Mutational analysis of a nanobody designed against a Cupriavidus LysR-family protein

A largely helical surface on a LysR-family regulatory helix-turn-helix protein from Cupriavidus posed a mixed chemical problem. Methionine, isoleucine and tyrosine side chains lay beside an arginine and several acidic residues, so a nanobody had to cover nonpolar surface while leaving charged groups paired or exposed to water. All structures and binding effects described here were computed, not measured.

Target sequence: MDQLAAMQIFTNIVDRGGCVRASEALGIPKSVIFRSIILLESQLGARLICRTTRNVRLTEEGAYYYGMCKRILSAIAEADLSEGQNQA

Starting nanobody: QVQLQESGGGLVQAGGSLRLSCAGSGRIDSSYFMAWFRQAPGKEREFVSSIRWSGGFTVYRDSVKGRFTIARDNAANAVYLQMNSLKPEDTAVYYCAAAHPYDTPTYWGQGTQVTVSS

Computed backbone of the complex, before any changes:
């Protein structure tokens, strides 16, 4: 599983309020989204999303990982700034 | 303020190993994570690996998992990337970064070149 795709999937689940809305936004089947989150949590050794609810609720580790993912994804986007490439 | 300096890059044959180091100056507290990114000529910057400064929570992109290992040394204020079984597609400038999950800014090193020849 590509870690960037996993980060994008996870952040979209949170930002859009669920797997269905993330599936629609990303154009990825819901089954792939579910498997990606299960694999991600296994790889991290931590629960990120509360298992027992239909609404998206983050665990403490999930909130940390969400913040980290947003920073990493923003860092990739910011690196593509075309103007002012003088390297401060 | 955090300043980061990478070292350990160089030229290596495919199948070889390199160990990158990222030394921090300034205070890095337990809420930070440290990450490695890389950028090959003509390609977008990509995430390689990250580690929570307080420990655990290691993340690797799939293409490097099992070959690369990220480690931290809090006493030395440093993070390392052990790169084994290197492939030509690993050729890139490798950047170290430090960030809080929710606070700005992200701190960057200057990058270190890794070149893997076939």
């Amino acid at each position: 599983m590509d870690q960037l795709a996993a980060m994008q999937i996870f952040t979209n689940i949170v930002d859009r309020g669920g797997c269905v809305r993330a599936s629609e936004a990303l154009g990825i089947p819901k089954s792939v989204i579910f498997r990606s989150i299960i694999l991600l949590e296994s790889q991290l050794g931590a629960r990120l999303i509360c298992r027992t609810t239909r609404n998206v609720r983050l665990t403490e580790e999930g909130a940390y990982y969400y913040g980290m993912c947003k920073r990493i994804l923003s860092a990739i986007a910011e690196a593509d700034l075309s103007e002012g490439q003088n390297q401060a | 303020q955090v300043q980061l300096q990478e070292s350990g890059g160089g030229l290596v044959q495919a199948g070889g190993s390199l160990r990158l180091s990222c030394a921090g100056s300034g205070r890095i507290d337990s809420s930070y994570f440290m990450a490695w990114f890389r950028q090959a000529p003509g390609k977008e910057r990509e995430f390689v690996s990250s580690i929570r400064w307080s420990g655990g929570f290691t993340v690797y992109r799939d293409s490097v998992k099992g070959r690369f290992t990220i480690a931290r040394d809090n006493a030395a204020n440093a993070v390392y990337l052990q790169m084994n079984s290197l492939k030509p597609e690993d050729t890139a400038v490798y950047y170290c970064a430090a960030a809080h999950p929710y606070d700005t800014p992200t701190y960057w090193g200057q990058g270190t070149q890794v070149t893997v020849s076939s």

Residues are numbered sequentially along each chain rather than by an antibody scheme, and belong to the nanobody unless marked as the target's. In the starting model, F33 of CDR1 rested against target M68, R71 and I72, while framework residues F37 and F47 also met target I72. In CDR2, R52 and F57 contacted target Y64, and CDR3 formed hydrogen bonds to target R71. Each round was compared with the reference, the best design up to that point.

Round 1. The CDR2 mutation R52G reduced predicted binding. Arginine had lain against target Y64, whereas glycine only grazed target Y64 and M68. Neighboring W53 gained packing and a backbone hydrogen bond with that tyrosine, but F37 and F47 lost contact with target I72 and M7, respectively. The long side chain probably helped to seat the nanobody.

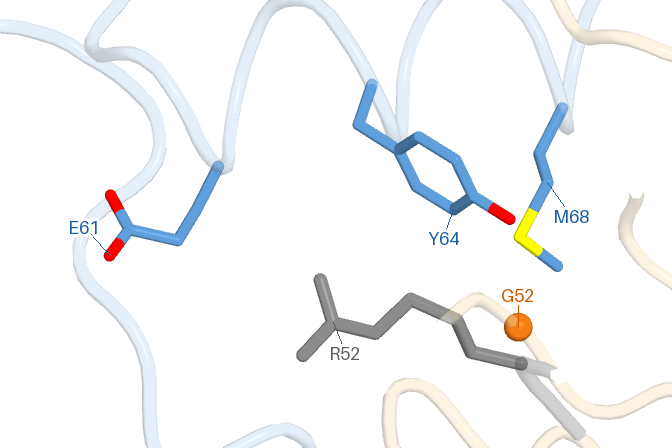
R52G near target E61, Y64 and M68, with the old side chain in gray, the new one in orange and target residues in blue. Each close-up shows one of several predicted models, with close polar atoms joined by dashes; some don't hold up in repeat predictions, and the text doesn't count them.

Round 2. S50M, also in CDR2, was computed to be strongly unfavorable. Serine had made marginal contact with target M68 and I72, and the variant could not be placed reliably on the target. Although methionine matches these neighbors chemically, there may have been no room for it.

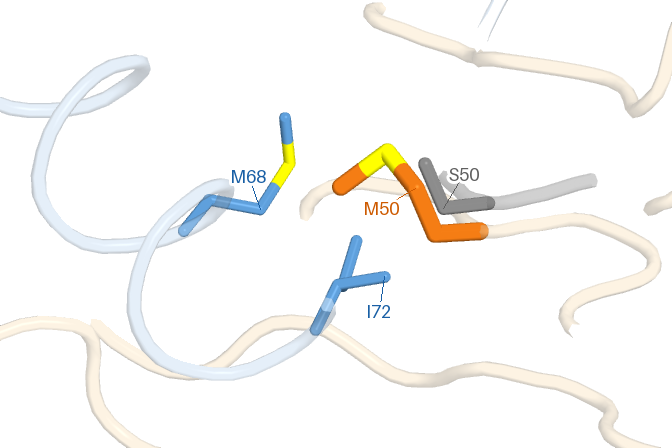
S50M beside target M68 and I72.

Round 3. Together, A99P and T104I in CDR3 greatly reduced predicted binding. Both original residues had only brushed target R71, and no dependable complex emerged for the variant. Proline restricts the backbone and isoleucine removes a hydroxyl, so either could have altered the loop's shape.

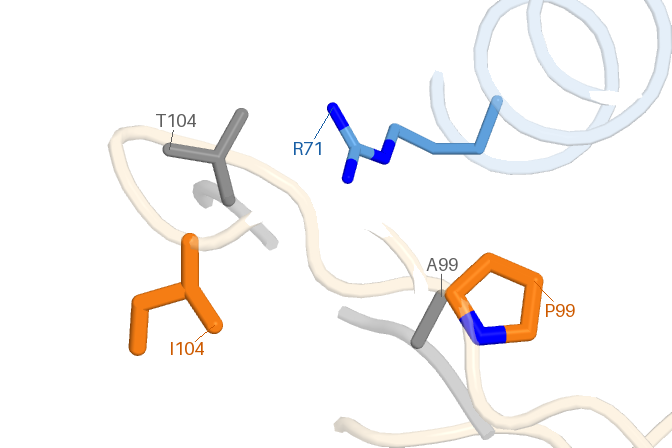
A99P and T104I near target R71, with the variant overlaid on the reference pose.

Round 4. The combination of F33L in CDR1 and S50L in CDR2 was predicted to be highly deleterious. F33 had spanned target M68, R71 and I72, with S50 at the edge of the same patch. The variant's binding geometry was uncertain. Loss of the aromatic face, crowding at position 50, or both could account for the result.

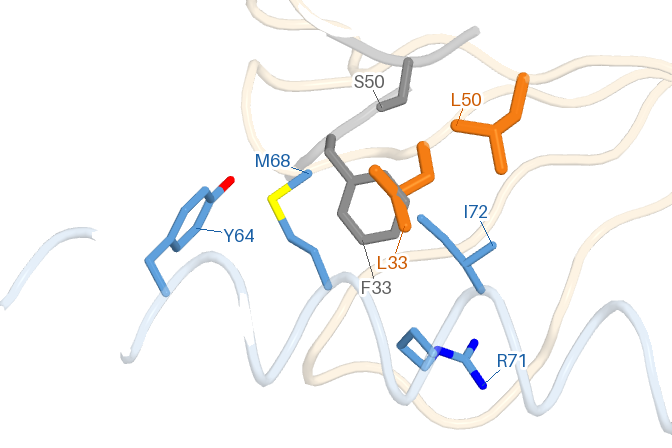
F33L and S50L with target Y64, M68, R71 and I72.

Round 5. A variant carrying S31E and F33I in CDR1 was predicted to bind far worse, and its position on the target was unresolved. Glutamate added charge where serine had skimmed target Y64, while isoleucine replaced the flat ring over target M68, R71 and I72 with a branched group. Their effects could not be separated.

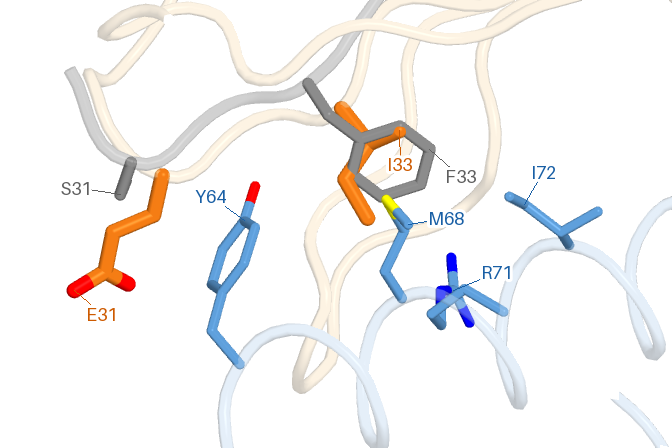
S31E and F33I with target Y64, M68, R71 and I72.

Round 6. The CDR3 pair P105V and T106D was computed to be unfavorable. Position 105 stayed in marginal contact with target R71, and aspartate converted the threonine's hydrogen bond with that arginine into a salt bridge. However, Y102 lost its hydrogen bond to the backbone of target A63 and its packing against target A63 and Y66. Disturbance of the loop may have outweighed the new charge pair.

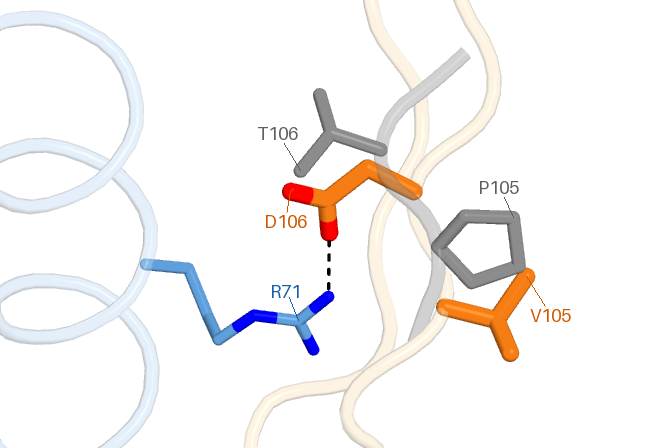
P105V and T106D beside target R71.

Round 7. T58I in CDR2 left predicted binding essentially unchanged and was not retained. Both side chains scarcely reached target L44, so the added hydrophobicity probably had little to cover. Elsewhere, S31 and R45 gained hydrogen bonds with target Y64 and A75, respectively, while Y102 lost its contacts with target Y66 and G67.

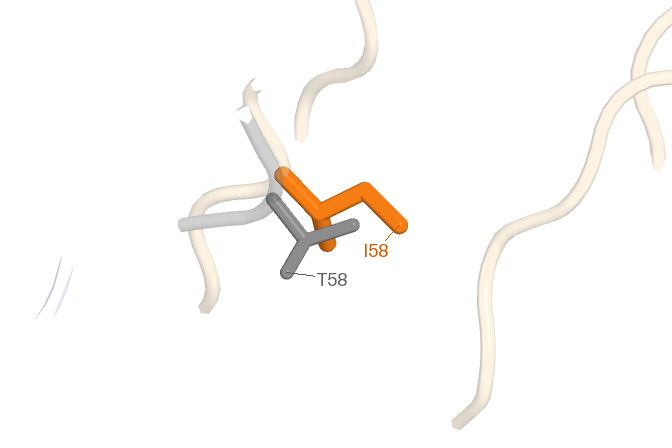
T58I, with no target residue near enough to be drawn.

Round 8. Predicted binding fell sharply with F33W in CDR1. Phenylalanine had fitted against target M68, R71 and I72, but the tryptophan variant yielded no trustworthy arrangement. Aromatic character alone appeared insufficient, perhaps because the larger indole exceeded the available space.

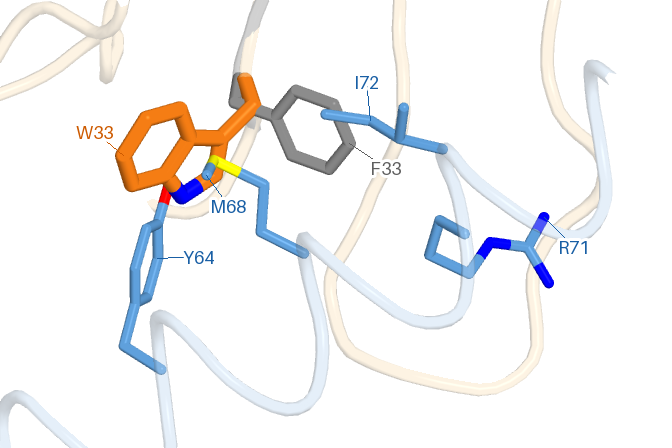
F33W overlaid on the reference pose, with target Y64, M68, R71 and I72.

Round 9. S50R in CDR2 was predicted to be severely deleterious, and the complex could not be modelled with confidence. A long, charged side chain had replaced serine next to the nonpolar target residues M68 and I72. Since uncharged methionine had fared similarly, size was the simplest shared explanation.

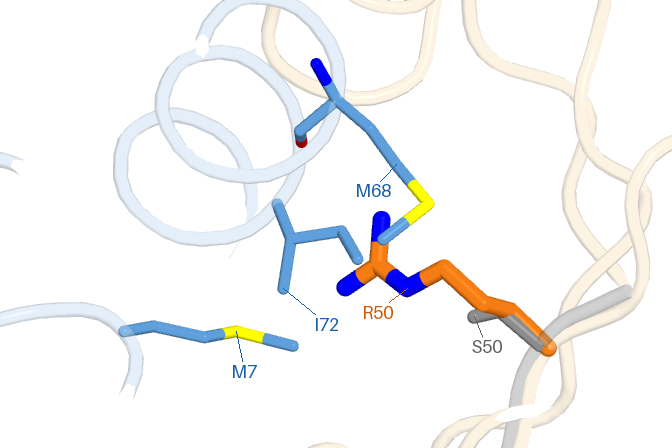
S50R overlaid on the reference pose, with target M7, M68 and I72.

Round 10. H100N in CDR3 improved predicted binding, and this variant became the reference. Both residues formed a backbone hydrogen bond to target R71, so the direct contact did not explain the gain. S31 acquired a backbone hydrogen bond to target Y64, and Y102 traded its contacts with target A63 and Y66 for packing on the same Y64. The smaller side chain may have let the loops settle around this tyrosine.

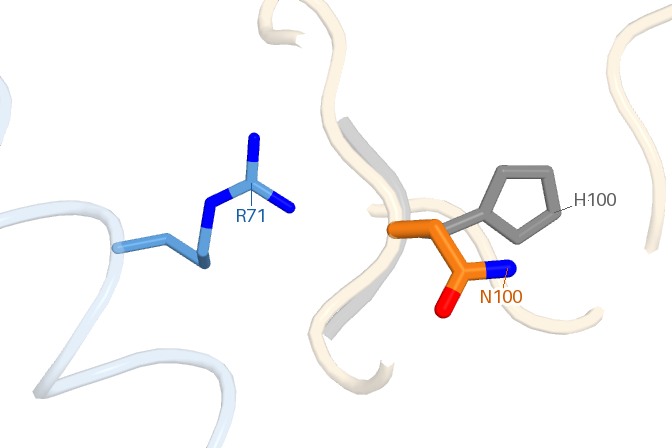
H100N beside target R71.

Round 11. Adding S31N in CDR1 and D103S in CDR3 was computed to be favorable, and both were carried forward. Position 31 kept its backbone hydrogen bond to target Y64. D103 had no persistent target contact in the reference, whereas S103 formed a backbone hydrogen bond to target R71 as N100 lost its own. A small neutral residue may have suited the loop, but neither mutation was tested alone.

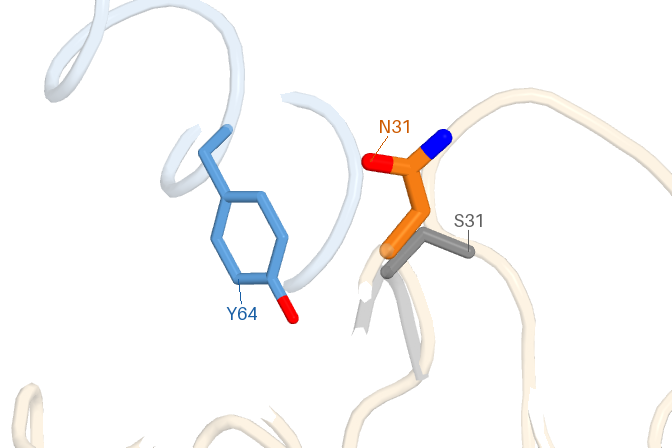
S31N beside target Y64.

Round 12. With Y102I in CDR3, the nanobody was predicted to bind worse. Tyrosine had leaned on target Y64, while isoleucine maintained no contact with the target. The shorter, branched side chain presumably lacked the reach and flat surface needed to meet that ring.

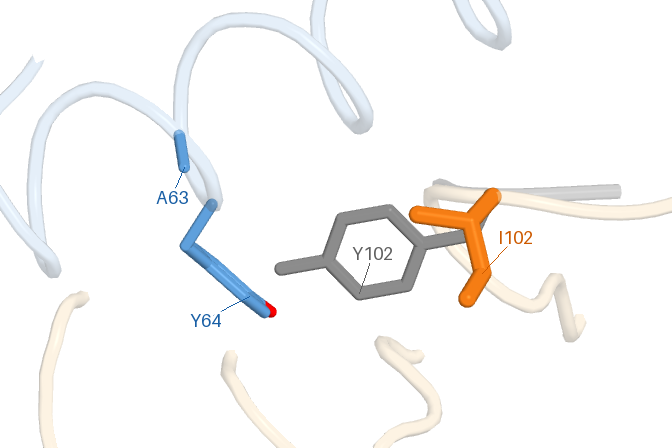
Y102I near target A63 and Y64.

Round 13. P101L in CDR3 was predicted to be beneficial and entered the reference. Leucine preserved proline's contacts with target Y64 and G67 and extended to target M68. F33 also gained target Y64, and F57 shifted from target Y65 to target L44 and A46. Fuller nonpolar packing apparently compensated for the loss of backbone hydrogen bonds from N31 and Y32 to target Y64.

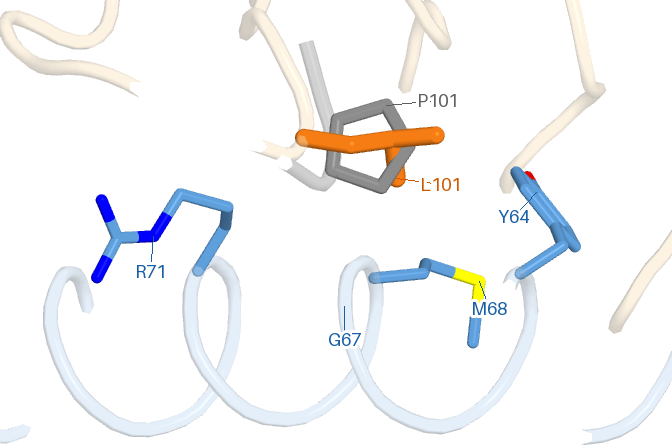
P101L with target Y64, G67, M68 and R71.

Round 14. Introducing S50L and F57D into CDR2 greatly reduced predicted binding, leaving no well-defined complex. F57 had covered target L44, A46, E61 and Y64, so aspartate would remove a broad packing surface and could be repelled by target E61. Leucine again enlarged position 50 near target M68. Either change might have been responsible.

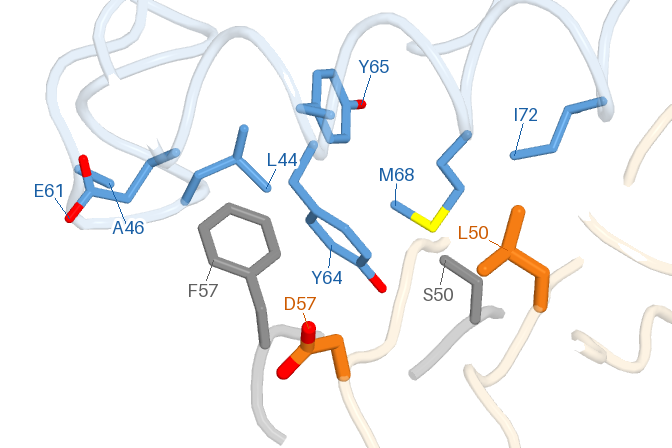
S50L and F57D with target L44, A46, E61, Y64, Y65, M68 and I72.

Round 15. The CDR3 mutation N100E was computed to be unfavorable. Asparagine had only lightly contacted target R71 in this reference. Glutamate restored a backbone hydrogen bond to it but formed no salt bridge, and F57 lost contact with target A46. These changes did not clearly explain the outcome, although an unpaired charge may have carried a cost.

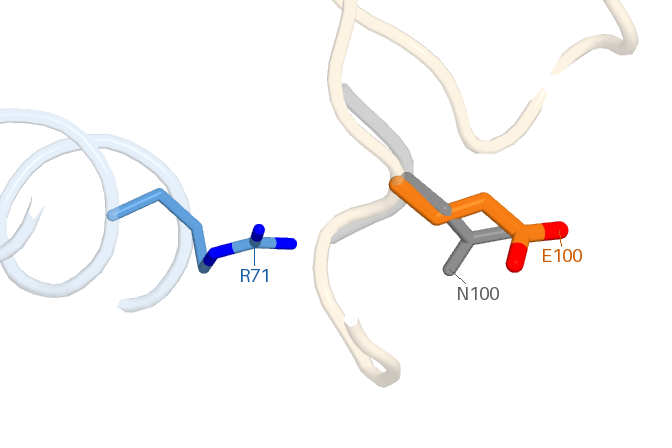
N100E beside target R71.

Round 16. G56T in CDR2 combined with L101F in CDR3 reduced predicted binding. Position 56 had no lasting target contact before or after, and phenylalanine met target Y64, G67 and M68 as leucine had. F57 exchanged target A46 for target Y65, and T104 gained a backbone hydrogen bond to target R71. The contacts offered no clear cause for the decline.

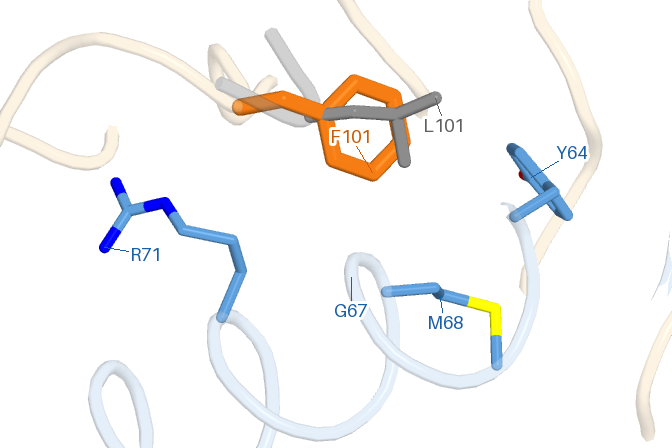
L101F in the double mutant, with target Y64, G67, M68 and R71.

Round 17. With L101F alone, the design was predicted to bind far worse. Phenylalanine kept leucine's contact with target G67 but lost target Y64 and M68, while V59 separated from target Q3 and M68. The rigid ring probably fitted poorly against the helix. The milder loss in round 16 suggested that G56T partly offset this, by a route the contacts did not reveal.

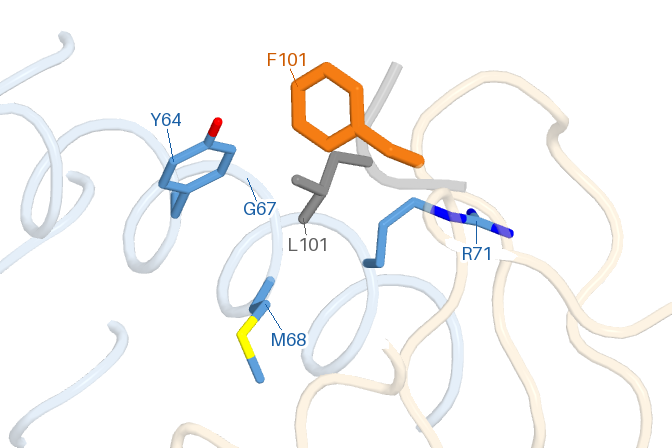
L101F alone, with target Y64, G67, M68 and R71.

The best design overall was the reference from round 13, carrying S31N, H100N, P101L and D103S. It was predicted to bind far better than the starting nanobody, with moderate confidence in the modelled interface.

Final nanobody: QVQLQESGGGLVQAGGSLRLSCAGSGRIDSNYFMAWFRQAPGKEREFVSSIRWSGGFTVYRDSVKGRFTIARDNAANAVYLQMNSLKPEDTAVYYCAAANLYSTPTYWGQGTQVTVSS

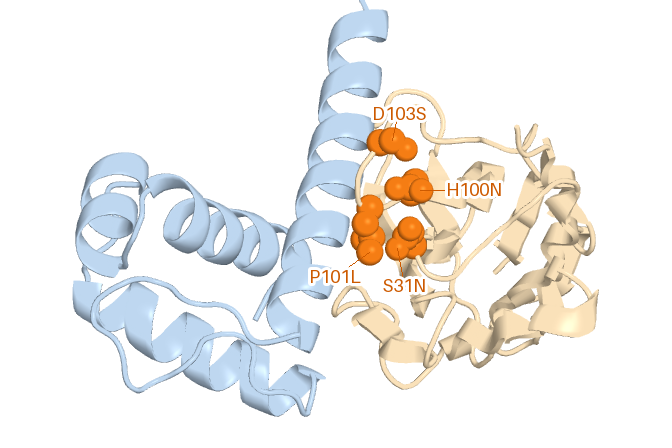
The final complex, with the target in pale blue, the nanobody in pale orange and side chains that differ from the start as orange spheres.

The predictions favored closely fitted nonpolar packing along the target helix bearing Y64, G67, M68, R71 and I72. Phenylalanine at 33 and leucine at 101 covered this stretch, flanked by F57 and V59 and supported by framework aromatics F37, F47 and W108. Arginine was preferred to glycine at 52, where in the final model it lay against target Y64 and formed a salt bridge with target E60. Tyrosine was preferred to isoleucine at 102, although it was not among the final model's main contacts. Neutral polar residues suited position 100 and, as a pair, positions 31 and 103.

The predictions disfavored enlarging S50, placing tryptophan at 33 or phenylalanine at 101, and every combination that removed the ring at 33 or 57. Variants with new acidic residues near target R71 were also predicted to bind worse, even when a salt bridge formed. At this site, the models favored side chains of well-matched size and shape over added bulk or charge.